# A nanobody against a Paraburkholderia BON domain-containing protein

Target, a BON domain-containing protein from Paraburkholderia (possibly one domain of it): MASAAASAAVAPPLERKNWFNDPFFALSHTLPGCPLPLGPLMTRAQMEDDAHYRVERGTTCWLAHKCTKPNSYMYDQPIAEAIRAHFADSRQFDGTSLWITVQRRFVYAEGCAPASFDRQALRQQLEAIPDVEQVFIRVGTGVSAPAPYKTLAAPDRPTGADDAQ

Starting nanobody (VHH): QVQLVESGGGSVQAGGSLRLSCAASGSISNIIEMGWYRQAPGKQRELVAAIQTGGTTTYADFVKGRFTISRDNAKNTVYLQMNSLKPEDTAVYYCKANKRSGSRGTTVLDYWGQGTQVTVSS

This is the structural model for those sequences.
């Protein structure tokens, strides 16, 4: 017969989803052992907190007619397309596993690369993409240290200081 | 739905070893990662080790080579081999599975086991 443990309710699983279809894609995935970033996945509670910002209008540049879109999130798909085009056929990522997330004109580069990988060159190339507001480089050296970015295994990991080392 | 059953916990003296097991059953297709987490009294739950379907492993810094996570795909079971145990390893150890879901595969669901106690005495 089922015990008291069988009568205990099984908690529903926590759901994470890319609710807003923020761009998320790999530049490379050839370095084994590099954990996949959490990227734009968020819980329903996080989505509900974030939804207010996704529909706002009235950035200073929009009201002054100096930009083409009324909020920063509307730039994200064009930015992602420009990043893909810029790095098309590039071999600079051989031996790395790197992913891009774009949110509100911020570009996050997350993954793993050897110590020889030129992180400053990547930052400069991403900063040069039109409409990019800020670039964050969170790229670990090799795969043996904990990732400097949030993952499914560690979704609450702090990502404070950039990975300038 | 995914059910996770942990086993292998218990009491051991410092320097000893334990092997934890977590068997997954139910709708186990599309599990992309499984892992071990621990929670000591008065502390937040923290990652110990995780393993992705492709074999990629992740370890917390405090593990320092003492623990090894592995997977038996035929049994849908992950293991945590815990060596050189210290009193600060005393905690409830939980298994977690992350499952990809949804028609486009854009949703990830977290499933937890009920936990197994590990007690390390000095």
């Amino acid at each position: 017969m089922a015990s008291a443990a069988a009568s205990a309710a099984v908690a529903p699983p926590l759901e994470r989803k890319n609710w807003f279809n923020d761009p998320f894609f790999a530049l490379s995935h050839t370095l084994p052992g590099c954990p996949l970033p959490l990227g734009p996945l968020m819980t329903r509670a996080q989505m509900e907190d974030d939804a207010h910002y996704r529909v706002e209008r009235g950035t200073t540049c929009w009201l002054a007619h100096k930009c083409t879109k009324p909020n920063s999130y509307m730039y994200d798909q064009p930015i992602a397309e420009a990043i893909r085009a810029h790095f098309a056929d590039s071999r600079q990522f051989d031996g790395t596993s790197l992913w891009i997330t774009v949110q509100r004109r911020f570009v996050y580069a997350e993954g793993c690369a050897p110590a020889s990988f030129d992180r400053q060159a990547l930052r400069q190339q991403l900063e040069a993409i039109p409409d990019v507001e800020q670039v964050f480089i969170r790229v670990g050296t090799g795969v043996s240290a904990p990732a400097p970015y949030k993952t499914l295994a560690a979704p609450d990991r702090p990502t404070g200081a950039d990975d300038a080392q | 739905q995914v059910q996770l059953v942990e086993s292998g916990g218990g009491s051991v003296q410092a320097g000893g070893s334990l092997r934890l097991s977590c068997a997954a059953s139910g709708s186990i297709s599309n599990i992309i990662e499984m892992g071990w987490y621990r929670q000591a009294p008065g502390k937040q739950r923290e990652l110990v080790a995780a393993i992705q379907t492709g074999g990629t492993t992740t370890y917390a810094d405090f593990v320092k080579g003492r623990f090894t996570i592995s997977r038996d795909n035929a049994k849908n079971t992950v293991y945590l081999q815990m060596n050189s145990l210290k009193p600060e390893d005393t905690a409830v150890y939980y298994c977690k599975a992350n499952k990809r879901s949804g028609s486009r595969g854009t949703t990830v669901l977290d499933y937890w086991g009920q936990g197994t106690q590990v007690t390390v005495s000095s």

The site combines a target strand, L14 to K17, with loop residues including P13, G33, L41, P146, L152 and A153. The nanobody's CDR3 pairs with the strand through backbone hydrogen bonds, while side chains from CDR1, CDR3 and the framework gather around target L152 and A153. Both chains are numbered sequentially, without an antibody numbering scheme.

Structures and binding changes alike are computed by a prediction model, not measured in the lab. Each round tests one nanobody substitution against the parent sequence, the best design up to that point. Only substitutions described as kept are carried forward.

## CDR3 and CDR2 contacts

Round 1 tests V108→L in CDR3. The valine makes a backbone hydrogen bond with target R16 and rests against target L41 and L152. Predicted binding is much weaker. The variant has no reliable pose, so its contacts cannot explain the loss.

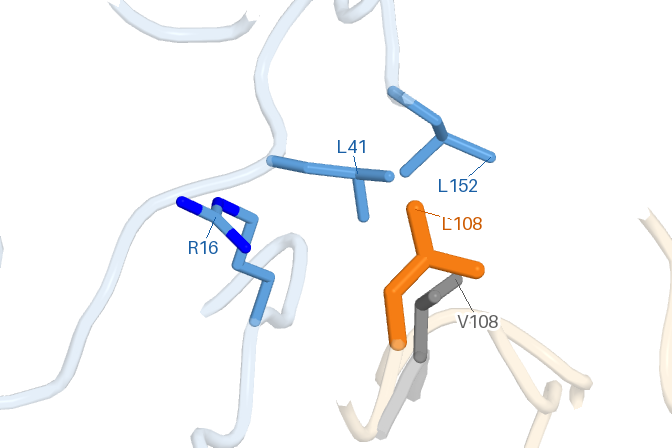
V108→L overlaid on the parent's pose near target R16, L41 and L152, with the old side chain gray, the new one orange and target residues blue. Throughout, dashed lines are the polar contacts of just the one model drawn; some don't hold up in repeat predictions, and the text doesn't count them.

Round 2 makes Y111→V, replacing a CDR3 tyrosine that lies against target P13. The substitution is expected to reduce affinity. The model cannot place this variant with confidence. Aromatic rings stack well on proline, and a short valine probably cannot supply that surface.

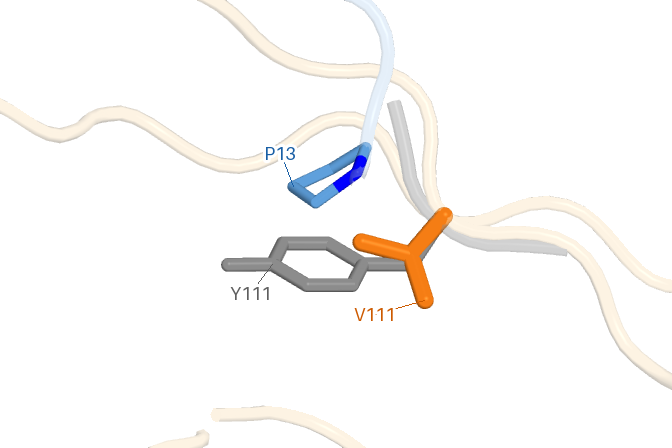
Y111→V overlaid on the parent's pose beside target P13.

In CDR2, Q52 only grazes target P35 and L36, and round 3 tries Q52→E. The variant is inferior by the score, and its pose is uncertain. Glutamate keeps the shape but adds a charge and removes a hydrogen-bond donor, which may suit these nonpolar neighbors poorly.

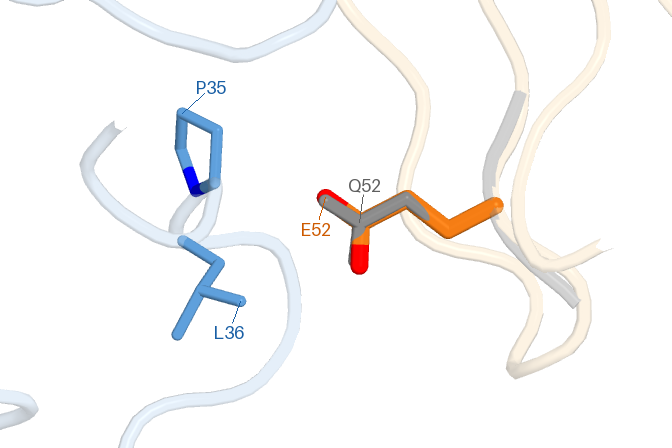
Q52→E overlaid on the parent's pose near target P35 and L36.

Round 4 stays in CDR2 with T56→N, where the threonine sits against target G33. Predicted binding is reduced. No dependable pose emerges, though threonine's methyl group may fit against glycine better than a polar amide does.

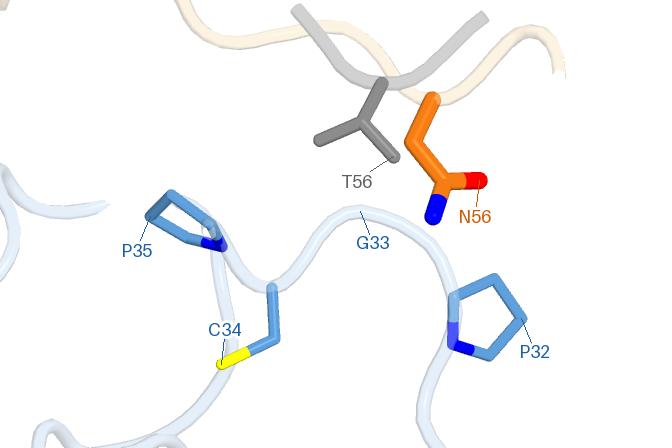
T56→N beside target P32, G33, C34 and P35.

Round 5 introduces T107→Y at a CDR3 residue touching target E15. This is expected to hurt considerably. The complex is too uncertain to read contacts from, but a large ring may be hard to accommodate beside the paired strand.

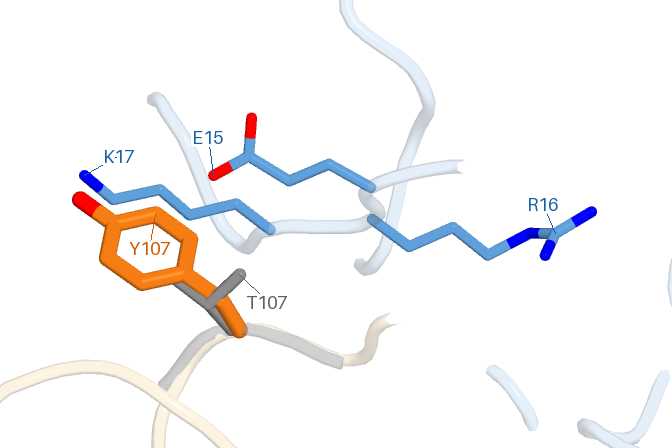
T107→Y overlaid on the parent's pose along target E15, R16 and K17.

## Around target L152 and A153

E33 in CDR1 hydrogen-bonds to the backbone of target A153, and round 6 tests E33→L. Predicted binding is improved, and the substitution is kept. Leucine gives up the hydrogen bond and packs against A153 instead. Burying a carboxylate means stripping away its water, so a nonpolar side chain that reaches the alanine is plausibly the better trade.

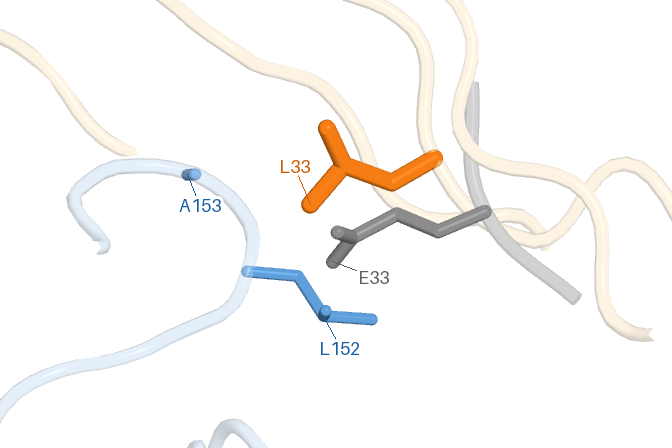
E33→L next to target L152 and A153.

Round 7 repeats V108→L, now with L33 in the parent sequence. Here the valine bonds to the target R16 backbone and touches target L152. Predicted binding is essentially unchanged, so valine stays. Leucine preserves these contacts and adds target L41. Elsewhere, nanobody D61 gains contact with target P146, while nanobody N98 loses target L152. The contrast with round 1 suggests that a substitution's cost can depend on the surrounding sequence.

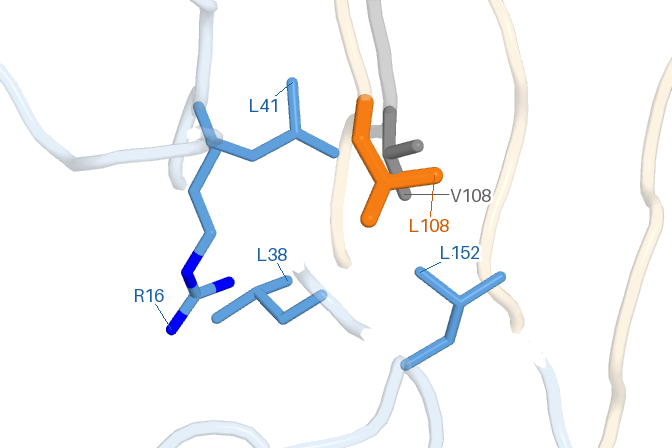
V108→L among target R16, L38, L41 and L152.

Round 8 tries K96→W in CDR3, where lysine donates a hydrogen bond to the backbone of target L152. The substitution is expected to reduce affinity sharply, and the model finds no convincing pose. A rigid ring probably cannot reproduce the reach of lysine's flexible, amine-tipped chain.

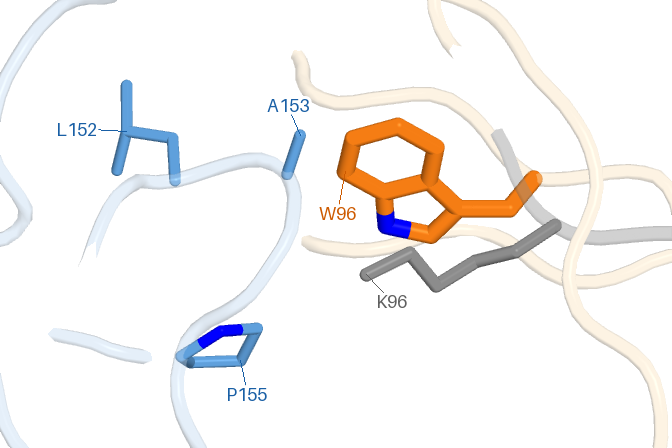
K96→W near target L152, A153 and P155.

## CDR3 along the target strand

In the current parent sequence, T107 touches target E15 and K17. Round 9 makes T107→N. The variant is superior by the score, and asparagine is kept. It retains only the K17 contact, while nanobody Q52 gains a hydrogen bond to the backbone of target G33. A small polar amide may suit this charged stretch, although the local contacts do not clearly explain the gain.

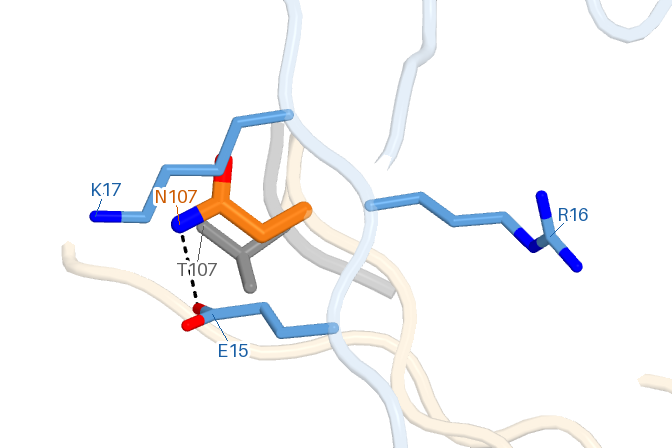
T107→N alongside target E15, R16 and K17.

Round 10 tests V108→Q, again at the valine that pairs with target R16 and touches target L152. Predicted binding is far weaker. Glutamine keeps both contacts and reaches target L41, but the bond from nanobody Q52 to target G33 disappears. A polar amide between leucines is a likely liability, and neither longer side chain tried here gains an advantage from reaching L41.

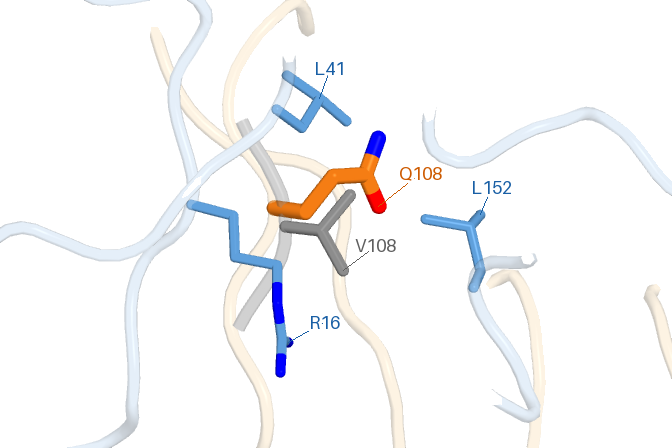
V108→Q near target R16, L41 and L152.

Round 11 makes N107→Y, replacing the asparagine that rests on target K17. The change is expected to hurt. Tyrosine touches both E15 and K17 on the target, yet nanobody Q52 loses its bond to target G33 and nanobody L109 leaves target P13. As in round 5, the ring's bulk may disturb how CDR3 sits.

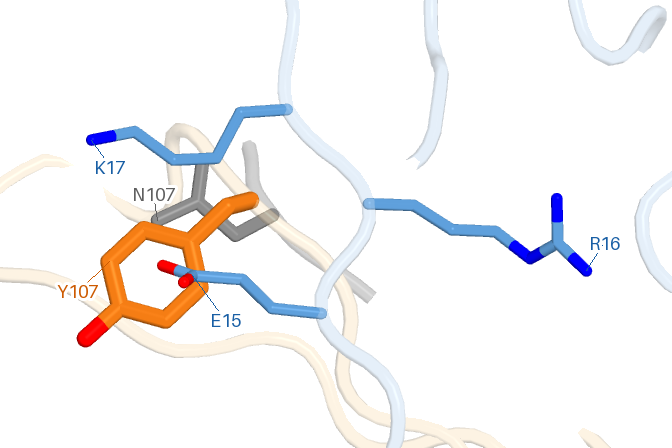
N107→Y alongside target E15, R16 and K17.

Round 12 tries S101→P at a CDR3 serine that just brushes target E15. Predicted binding is reduced. Proline makes no consistent target contact, and the same Q52 and L109 contacts drop out. Its restricted backbone may bend the loop unfavorably.

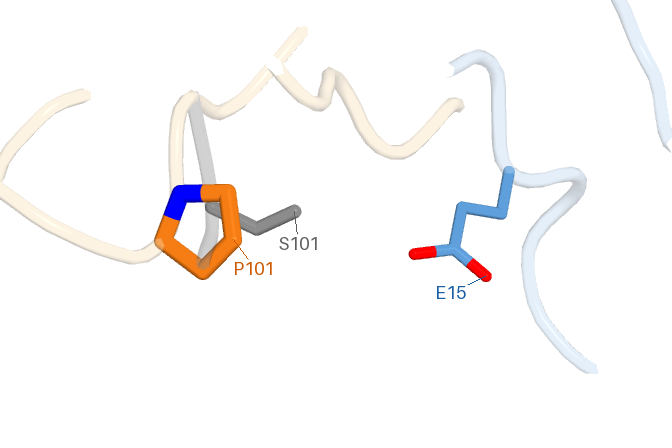
S101→P near target E15.

## Side chains facing the L152 loop

N98 in CDR3 lies against target L152, and round 13 lengthens it with N98→Q. The variant is inferior by the score. Glutamine keeps the contact and adds a hydrogen bond to the L152 backbone, but nanobody K96 loses its own bond there. Nanobody I32 also leaves L152, and the Q52 bond to target G33 goes. The new bond seems to come at its neighbors' expense.

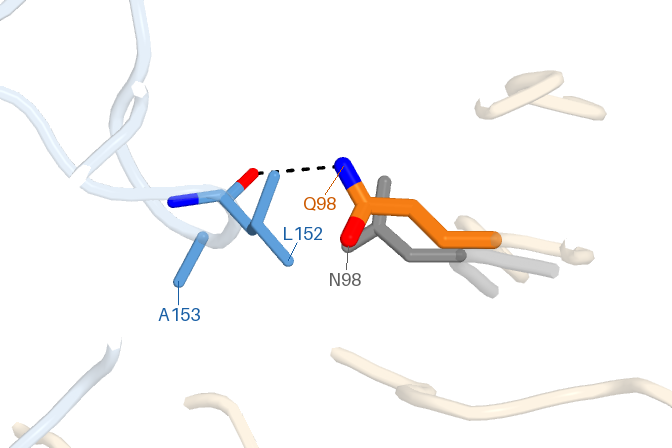
N98→Q beside target L152 and A153.

Round 14 tests L33→V, shortening the CDR1 leucine that packs against target A153. This is expected to reduce affinity. Valine only skims target L152 and A153, and the Q52 bond to target G33 is again absent. Together with round 6, this suggests that position 33 needs reach as well as nonpolar character.

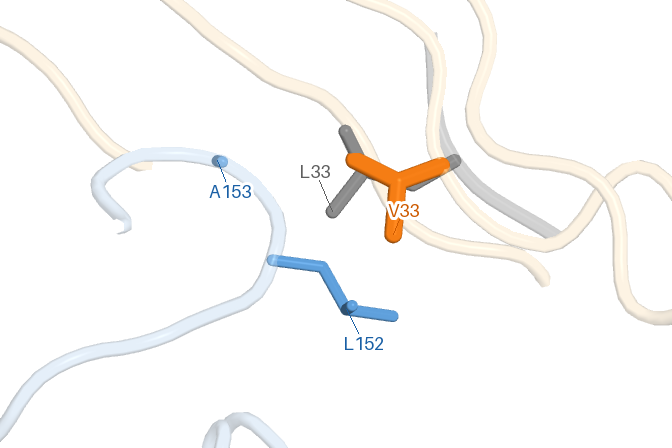
L33→V beside target L152 and A153.

## CDR3 on either side of the strand pairing

Round 15 makes T106→I at a residue in marginal contact with target L41. Predicted binding is weaker. Isoleucine comes no closer to packing on L41, while nanobody L47 loses target A153 and nanobody L109 loses target P13. The added hydrophobic surface apparently finds no partner, and the reason for the distant losses is unclear.

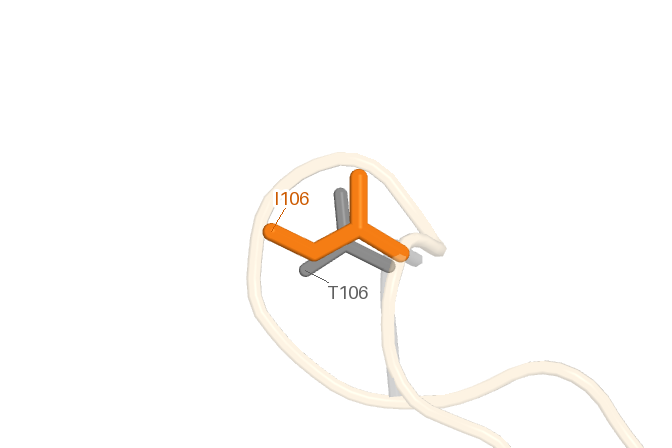
T106→I, with no target residue close enough to be drawn.

D110 forms a backbone hydrogen bond with target L14 and a salt bridge with target R16. Round 16 tests D110→E. The substitution is expected to enhance affinity and is kept. Glutamate preserves both interactions and also packs against L14, probably helped by its extra methylene. The bond from nanobody Q52 to target G33 is lost here too, so that bond is a poor guide to outcome.

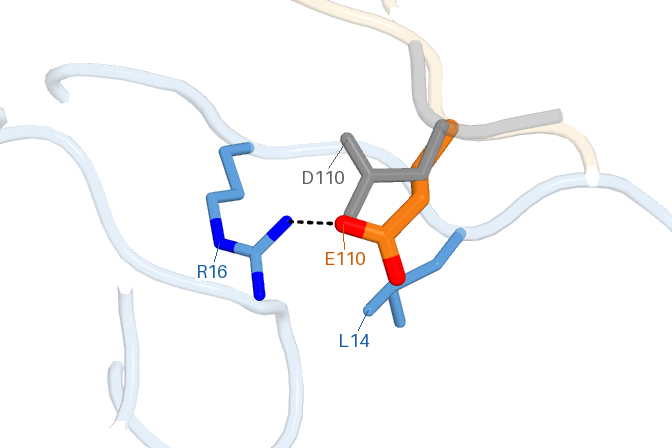
D110→E with target L14 and R16.

Round 17 tries K96→H at the lysine bonded to the backbone of target L152. Predicted binding is greatly reduced, with no trustworthy pose. Histidine is shorter and mostly neutral. Like tryptophan, it probably cannot deliver a charged donor to that backbone.

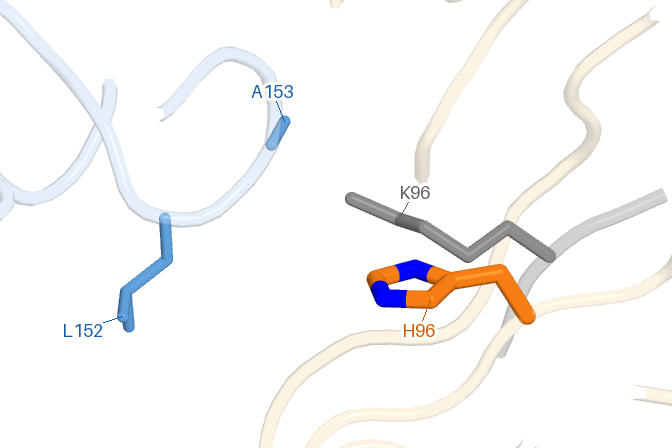
K96→H near target L152 and A153.

## The resulting interface

The best design carries E33→L, T107→N and D110→E. Its predicted binding is far stronger than that of the starting nanobody, and its modelled interface is moderately confident.

Final sequence: QVQLVESGGGSVQAGGSLRLSCAASGSISNIILMGWYRQAPGKQRELVAAIQTGGTTTYADFVKGRFTISRDNAKNTVYLQMNSLKPEDTAVYYCKANKRSGSRGTNVLEYWGQGTQVTVSS

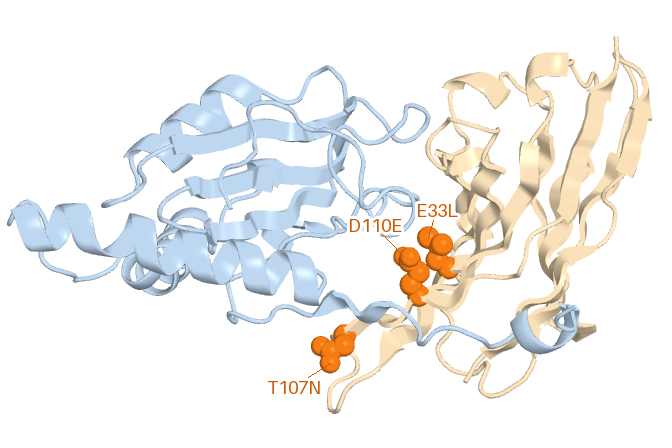
The whole final complex, with the target pale blue, the nanobody pale orange and side chains that differ from the start as orange spheres.

## What the predictions favor

Along the target strand, the predictions favor a CDR3 that pairs its backbone with R16 and L14 through nanobody positions 108 and 110. Position 108 suits a compact nonpolar valine, with leucine at best equal. Position 110 favors glutamate, which combines the salt bridge with packing. Position 107 prefers a small polar asparagine beside target K17, and nanobody L109 and an aromatic Y111 cover target P13.

Around target L152 and A153, they favor a nonpolar side chain of leucine's length at nanobody position 33 and lysine at 96, supported by nanobody I32, Y37, L47 and N98. In CDR2, neutral Q52 and T56 fare better than the replacements tried.

The substitutions to avoid are rings at 96 or 107, glutamine at 98 or 108, valine at 33 or 111, proline at 101 and isoleucine at 106. An added contact is not enough by itself, since several variants gain one locally, lose others elsewhere and are predicted to bind more weakly.